# Side-chain swaps in a minibinder against a GIY-YIG domain protein

The starting design was a 63-residue minibinder that set two helices and the loop between them against its target, a GIY-YIG domain-containing protein from Gammaproteobacteria. Every structure and every verdict on binding below came from computation, with nothing measured.

Target sequence: MNFDDLVRLTGQFFERHWDKAENVEMPVWKNNWGWQGSVPYHNKGGVYALLDKDGAVIYVGLGVSRGNQLYKEHGISRRLLSHVIATDKSKGRGYYTPKQEWAGVSDIAAIGFPKDYCYLAAGLEHFLIERISPVRNRTLTANGD

Starting binder sequence: MDLEIDPNMSEEELEDLFIEKAEELSAYIEKQGLIGTPESERLYDEFDDEMDEYIEEYYRRRQ

This is the structural model for those sequences.
């Protein structure tokens, strides 16, 4: 499954769970970050997806604070900076490369939620993992015992 | 993590500290041969939880 599948499945989730009568714009995915500067939705909580060089979704992850309300606005960037990406030392500050455990990752996609709607991000993550079954989510989940 | 809370740090300095500590953890994980293991995932989760507590207390002390 690729980025277009990610967008399509997210549309199915929002058809079920996003109240279109709200005066709040529905979240949308961004991709093609380019490995420099701020990650997509750096100032929001939400969901991220890791894509390989063939455009396959290999991991879906959650970027919201687990208990810190102030961090609902930076959960995506914080999780990516701690877990997925590192400074590209050959290029310097503000340039990034995947950490070694993520060396097969070619692109990062993210979807940022308004602060008051971050509770839906965990639901979306679960919905996507069940339907996509990304290889790195299965491997990590199976080893949880 | 035995980080003392410094409420006089700027927000930019706090972000730099976070990045530094995250990269130190990644180097430790690589050196211990833990890359791609469930243990590494647990270590990153623990790091995130500890940094959440630090950042929350940092902002509380600046109030």
């Amino acid at each position: 499954m690729n980025f277009d599948d990610l967008v399509r499945l997210t549309g199915q989730f929002f058809e079920r769970h996003w109240d279109k009568a709200e005066n709040v714009e529905m979240p949308v995915w961004k991709n093609n970050w380019g490995w420099q500067g701020s990650v997509p939705y750096h100032n929001k909580g939400g969901v991220y997806a890791l894509l390989d060089k063939d455009g396959a979704v290999i991991y879906v992850g959650l970027g919201v604070s687990r208990g810190n309300q102030l961090y609902k606005e930076h959960g995506i960037s914080r999780r990516l900076l701690s877990h997925v990406i590192a400074t590209d030392k050959s290029k310097g500050r503000g340039y990034y490369t995947p950490k070694q455990e993520w060396a097969g990752v070619s692109d990062i996609a993210a979807i940022g939620f308004p602060k008051d709607y971050c509770y839906l991000a965990a639901g979306l993550e679960h919905f996507l993992i069940e339907r996509i079954s990304p290889v790195r989510n299965r491997t990590l989940t199976a080893n949880g015992d | 993590m035995d980080l003392e809370i410094d409420p006089n740090m700027s927000e930019e300095e706090l972000e730099d500290l976070f990045i530094e500590k995250a990269e130190e953890l990644s180097a430790y994980i690589e050196k211990q041969g833990l890359i791609g293991t469930p243990e590494s995932e647990r270590l990153y989760d623990e790091f995130d939880d500890e940094m959440d507590e630090y950042i929350e207390e940092y902002y509380r002390r600046r109030q």

The binder's first helix lay against target L81 and S82 and reached T87, R93 and K99. Its second helix presented aspartates to target R66, R78 and R79, while its loop touched target E101. Each candidate made one swap in the template, meaning the best design so far, and was compared with it.

## Candidate 1: D to T at position 48

D48, in the binder's second helix, formed a salt bridge with target R79 and a hydrogen bond with S82. Swapping it for threonine was disfavored by the calculation, and no reliable pose emerged. Threonine can hydrogen-bond but has no charge, so losing the pairing with R79 was a likely cost.

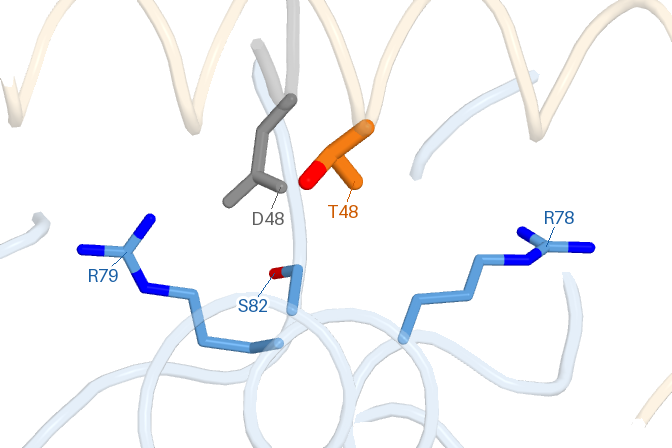
D to T at position 48 beside target R78, R79 and S82, with the old side chain gray, the new one orange and target residues blue. These views use one predicted model apiece and draw its polar contacts as dashes; the discussion ignores those that don't recur across predictions.

## Candidate 2: I to H at position 55

Farther along that helix, binder I55 rested against target Y71 and R78. With histidine there, the design was less likely to bind, by the model, and could not be placed with confidence. A polar ring may have been a poor substitute for a branched hydrocarbon against the arginine's stem.

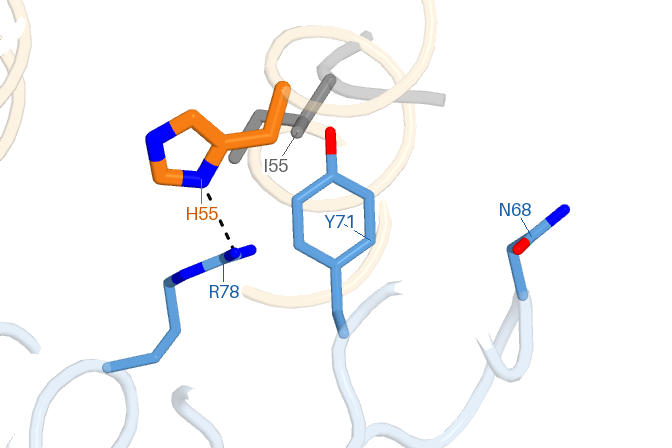
I to H at position 55, with target N68, Y71 and R78.

## Candidate 3: F to L at position 47

F47, also in the binder's second helix, leaned on target S82. Leucine was expected to reduce affinity, and the complex was left uncertain. The smaller side chain perhaps failed to fill the space over S82 or to brace the binder's own helices.

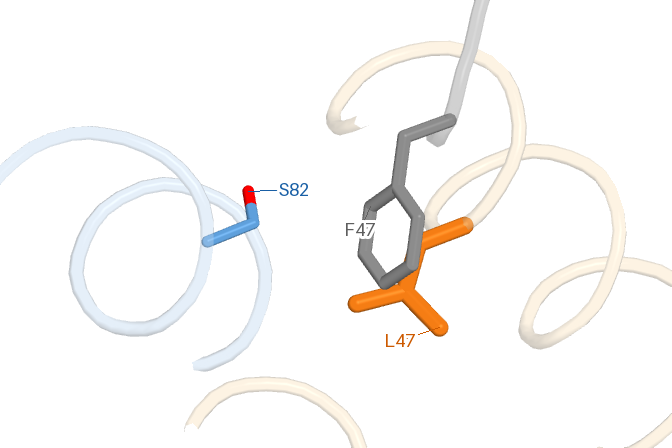
F to L at position 47, with target S82.

## Candidate 4: E to Q at position 23

From the binder's first helix, E23 hydrogen-bonded to target T87, including its backbone. The glutamine version was predicted to bind more weakly and had no dependable pose. Glutamine has nearly the same shape, which suggested that the charged carboxylate, a stronger hydrogen-bond acceptor, mattered here.

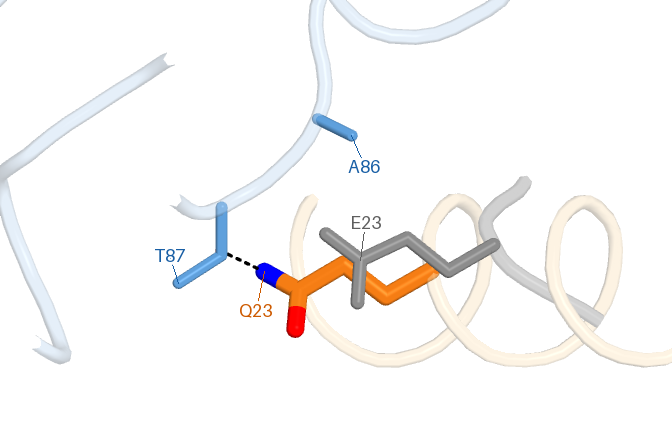
E to Q at position 23, with target A86 and T87.

## Candidate 5: F to L at position 18

Binder F18, in the first helix, nestled against target R78, L81 and S82. The calculation disfavored leucine and gave no trustworthy arrangement of the chains. Although hydrophobic, leucine probably covered this patch less well than a flat ring.

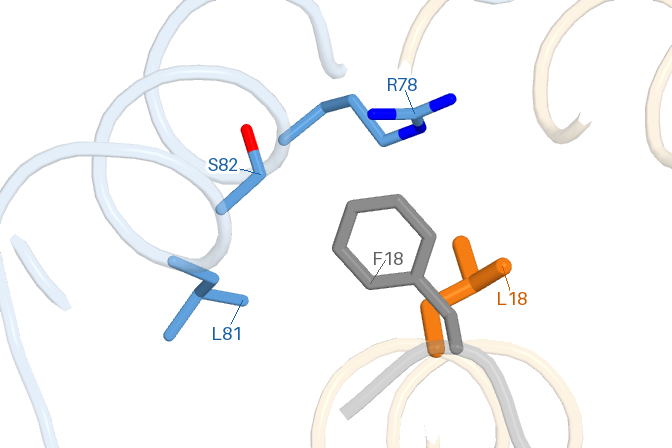
F to L at position 18, with target R78, L81 and S82.

## Candidate 6: F to M at position 18

Methionine was next to replace binder F18 against target R78, L81 and S82. This swap was expected to reduce affinity, and its placement was uncertain. A long, flexible nonpolar chain apparently could not stand in for the rigid ring.

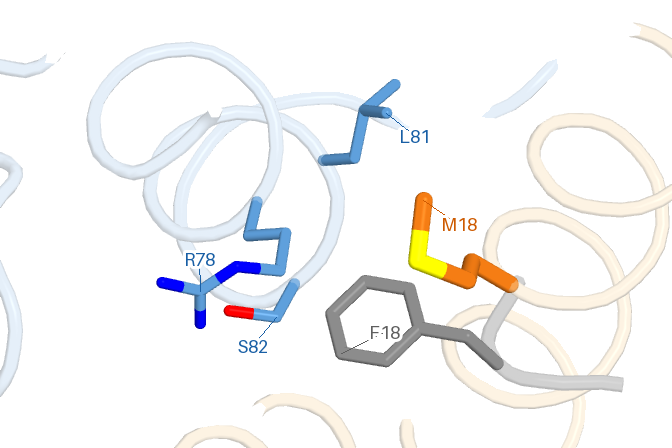
F to M at position 18, with target R78, L81 and S82.

## Candidate 7: F to Y at position 18

Tyrosine added a hydroxyl to the binder ring that lay on target R78, L81 and S82. By the model, this candidate was less likely to bind, and it had no convincing pose. The hydroxyl may have been crowded or buried without a partner. Together, the swaps here suggested a close fit to phenylalanine's shape and nonpolar character. The starting design remained the template.

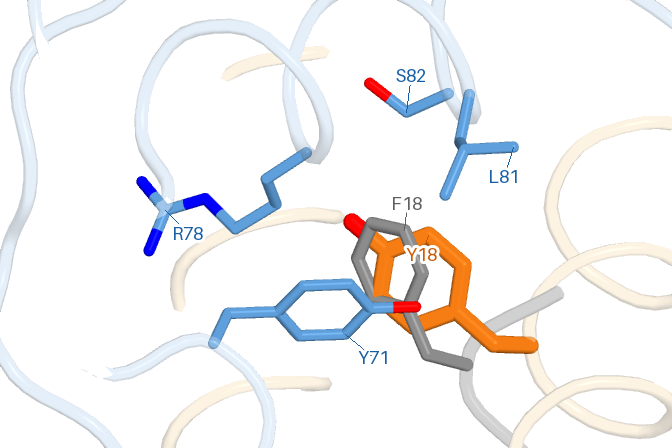
F to Y at position 18, with target Y71, R78, L81 and S82.

## Candidate 8: S to D at position 26

S26, in the binder's first helix, touched target K99 and hydrogen-bonded to it. Aspartate was disfavored by the calculation, which settled on no reliable pose. An acid beside a lysine would ordinarily seem suitable, and the contacts did not explain the result.

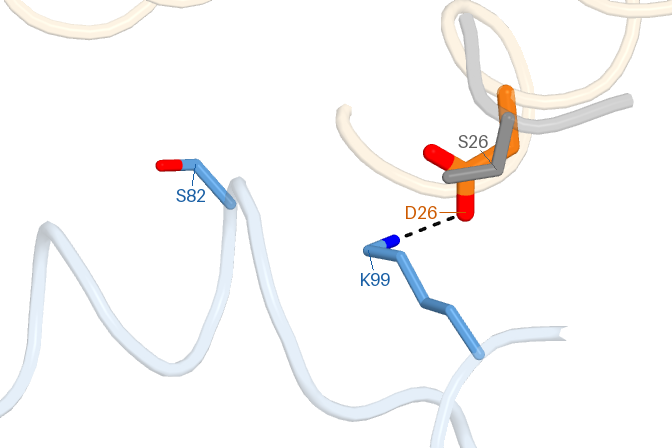
S to D at position 26, with target S82 and K99.

## Candidate 9: P to D at position 38

P38, early in the binder's second helix, had no lasting contact with the target. Aspartate left predicted binding about the same. D38 only grazed target L140, and binder E41 gained a salt bridge with target R79. Position 38 seemed too peripheral to matter much, and the swap was not kept.

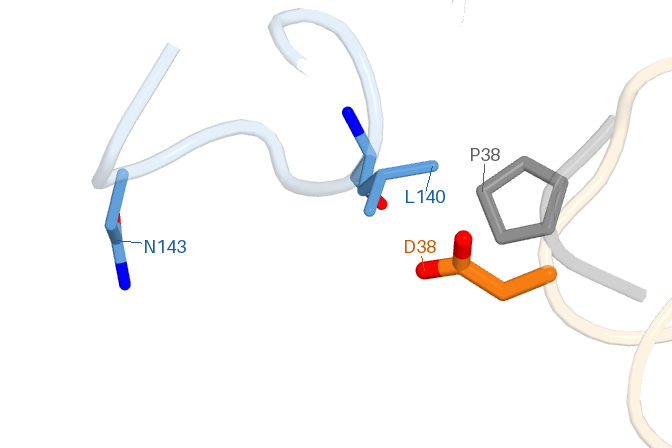
P to D at position 38, with target L140 and N143.

## Candidate 10: D to K at position 52

Binder D52, in the second helix, touched target N68 and formed a salt bridge with R78. Reversing its charge with lysine made little difference to expected affinity. K52 lay against target S65 instead, and binder D45 lost its packing and salt bridge with target R66. These ion pairs were apparently dispensable, perhaps because water competed for them. The template stayed as it was.

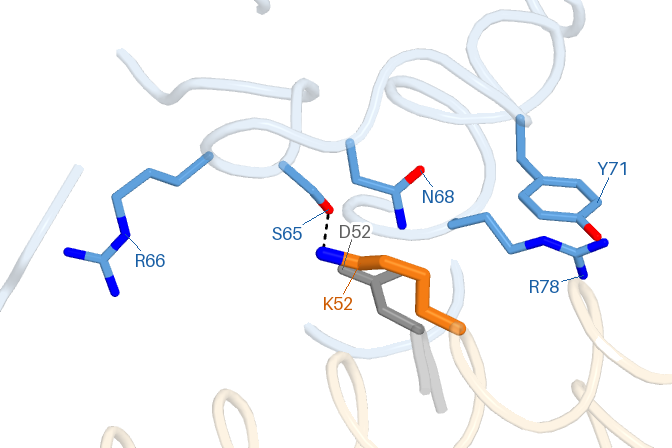
D to K at position 52, with target S65, R66, N68, Y71 and R78.

## Candidate 11: Y to R at position 44

Y44, in the binder's second helix, sat against target S82 and H83. With arginine in its place, the design was predicted to bind more tightly.

R44 kept the contact with target H83, hydrogen-bonded to the backbone of S82 and formed a salt bridge with E101. It also lay against target K99, bringing like charges close, while binder D45 stopped packing against target R66. Arginine's long stem and hydrogen-donating tip probably suited a spot offering both a backbone carbonyl and an acid, enough to outweigh the repulsion. This candidate became the template.

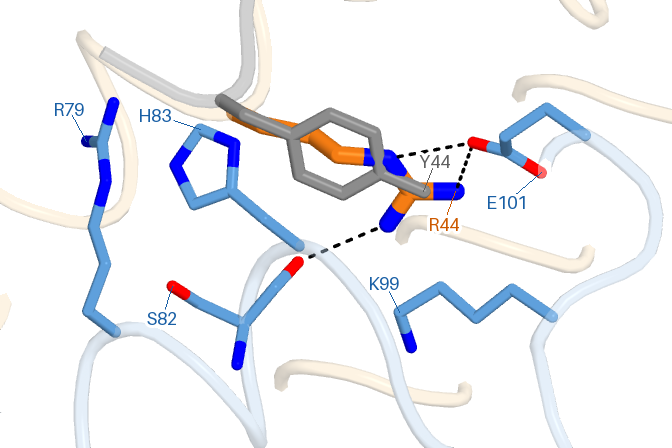
Y to R at position 44, with target R79, S82, H83, K99 and E101.

## Candidate 12: I to V at position 55

In the new template, binder I55 rested on target R78. Shortening it to valine was roughly neutral in the calculation. V55 only brushed R78, and binder D45 regained its packing against target R66. Set beside the histidine result, this suggested that the position tolerated a smaller aliphatic group better than a polar ring. The template kept I55.

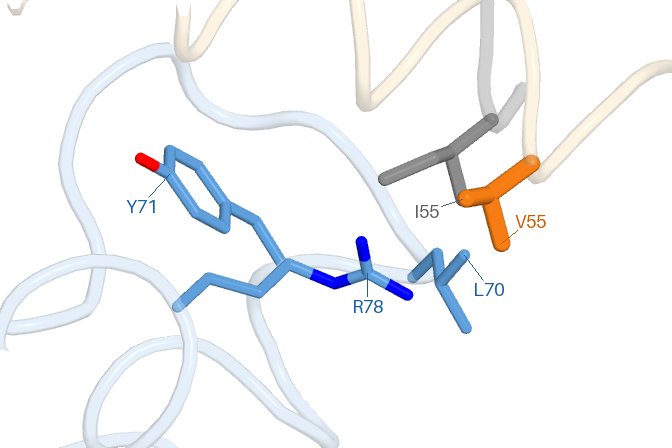
I to V at position 55, with target L70, Y71 and R78.

## Candidate 13: E to D at position 23

Binder E23 still hydrogen-bonded to the side chain and backbone of target T87. Aspartate, one carbon shorter, was expected to reduce affinity. D23 kept a hydrogen bond to T87 but lost the one to its backbone, and new hydrogen bonds from binder E41 and D45 to target H83 did not compensate. The position seemed to need glutamate's reach as well as its charge.

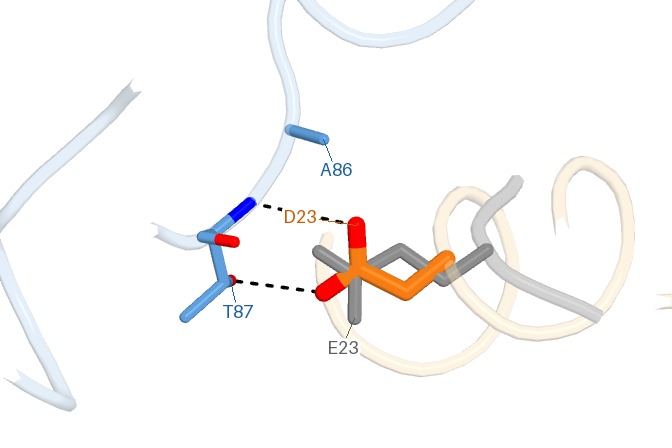
E to D at position 23, with target A86 and T87.

## Candidate 14: S to D at position 26

Binder S26 hydrogen-bonded to target K99 in the template carrying R44. Aspartate was tried in this setting, and the design was predicted to bind far more tightly.

D26 lay against target K99 and formed a salt bridge with it. The same swap had been disfavored alongside binder Y44, so its value depended on position 44. Plausibly, R44 steadied the pose enough for the salt bridge to form, while D26 eased the repulsion between R44 and target K99. The design with both swaps became the template.

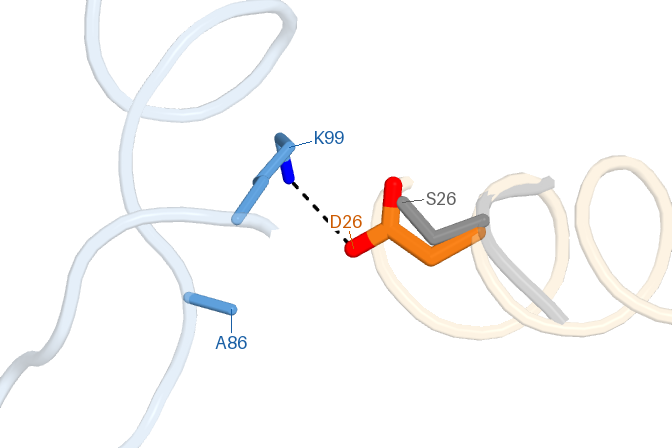
S to D at position 26, with target A86 and K99.

## Candidate 15: E to R at position 23

Binder E23 now packed against target A86 and T87 while keeping its hydrogen bonds to T87. The calculation strongly disfavored arginine here.

R23 gave up T87, hydrogen-bonded to the backbone of target L81 and I85, and brought its positive charge near K99. Binder D45 also picked up contact with target R66. The lost grip on T87 and the repulsion likely outweighed these gains, consistent with glutamine and aspartate also falling short.

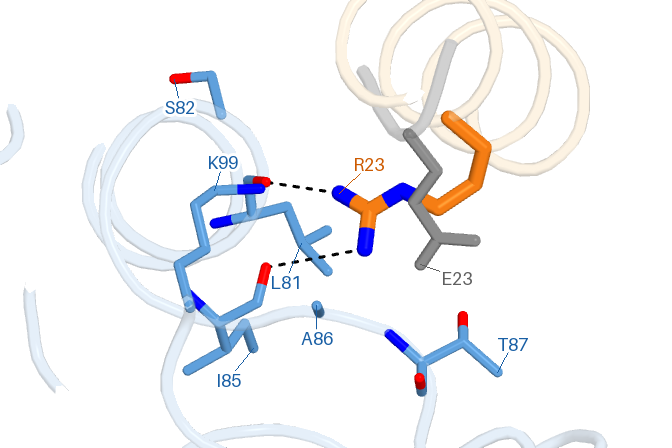
E to R at position 23, with target L81, S82, I85, A86, T87 and K99.

## Candidate 16: R to E at position 44

Binder R44 bonded to the backbone of target S82, lay against H83 and K99, and paired with E101. Glutamate made the design much less likely to bind, by the model, and no credible pose remained. A carboxylate cannot donate a hydrogen bond to a backbone carbonyl, and it probably repelled both target E101 and binder D26.

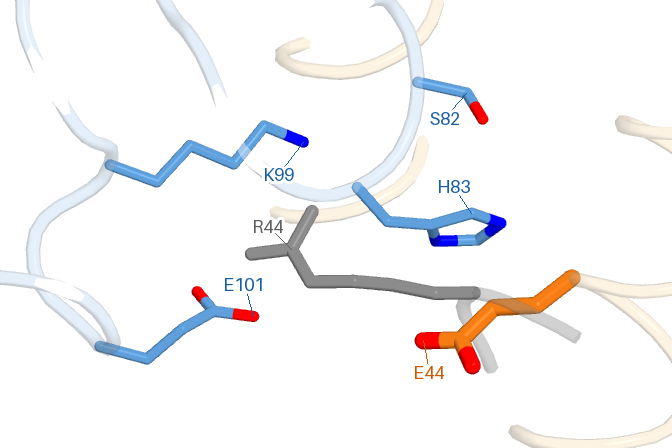
R to E at position 44, with target S82, H83, K99 and E101.

## Candidate 17: D to W at position 26

Binder D26 lay against target K99 and held it in a salt bridge. Tryptophan was expected to reduce affinity sharply.

W26 still touched K99, but the salt bridge was gone and the binder shifted. The backbone of binder G36 gained a hydrogen bond to target E101. Meanwhile binder E12 lost its salt bridge with target R93, and binder F18 and R44 lost their packing and backbone hydrogen bond, respectively, at target S82. The bulky neutral ring probably both removed a useful charge and displaced its neighbors.

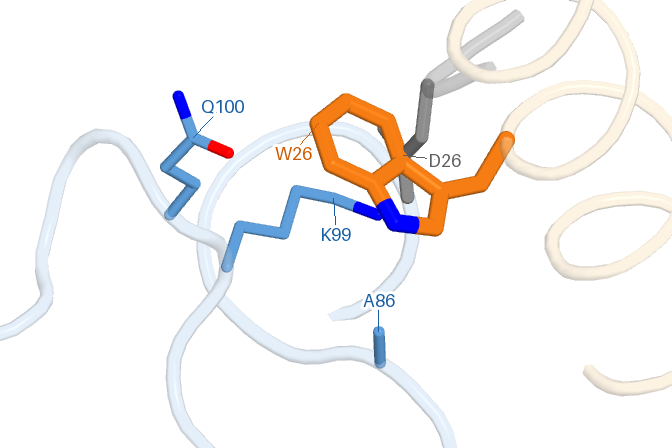
D to W at position 26, with target A86, K99 and Q100.

## The resulting design

The best design overall was candidate 14, carrying Y to R at position 44 and S to D at position 26. It was predicted to bind far more tightly than the start, with a confidently modelled interface.

Final binder sequence: MDLEIDPNMSEEELEDLFIEKAEELDAYIEKQGLIGTPESERLRDEFDDEMDEYIEEYYRRRQ

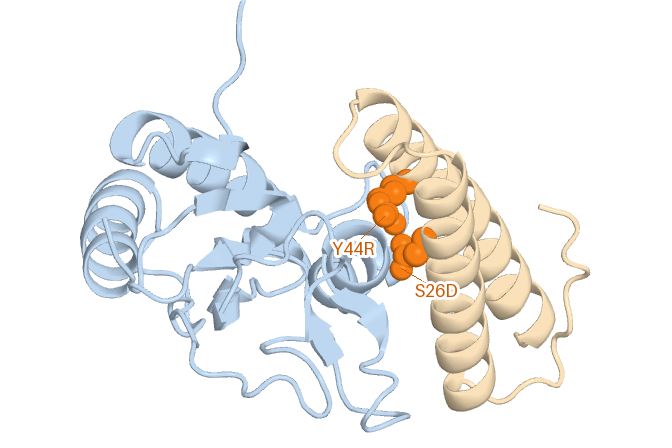
The whole final complex, with the target pale blue, the binder pale orange and side chains that differ from the start as orange spheres.

## What the predictions favored for this target

The predictions favored a charge network around target K99 and E101. Arginine at binder position 44 reached E101 and the S82 backbone, and a small acid at position 26 paired with K99, though that acid helped only once the arginine was present. An acid at 44 and a bulky aromatic at 26 were strongly disfavored.

They also favored keeping phenylalanine at binder position 18 against target R78, L81 and S82, and at 47 against S82. Glutamate at binder position 23 suited target T87, where neutral, shorter and positive replacements all fared worse. Aspartate at 48, facing target R79 and S82, was preferred to threonine.

There was more freedom at binder positions 38 and 52, and position 55 accepted isoleucine or valine but not histidine. Although the site was rich in positive residues, the predictions did not reward acids indiscriminately: they favored side chains whose charge, reach and shape matched their immediate neighbors.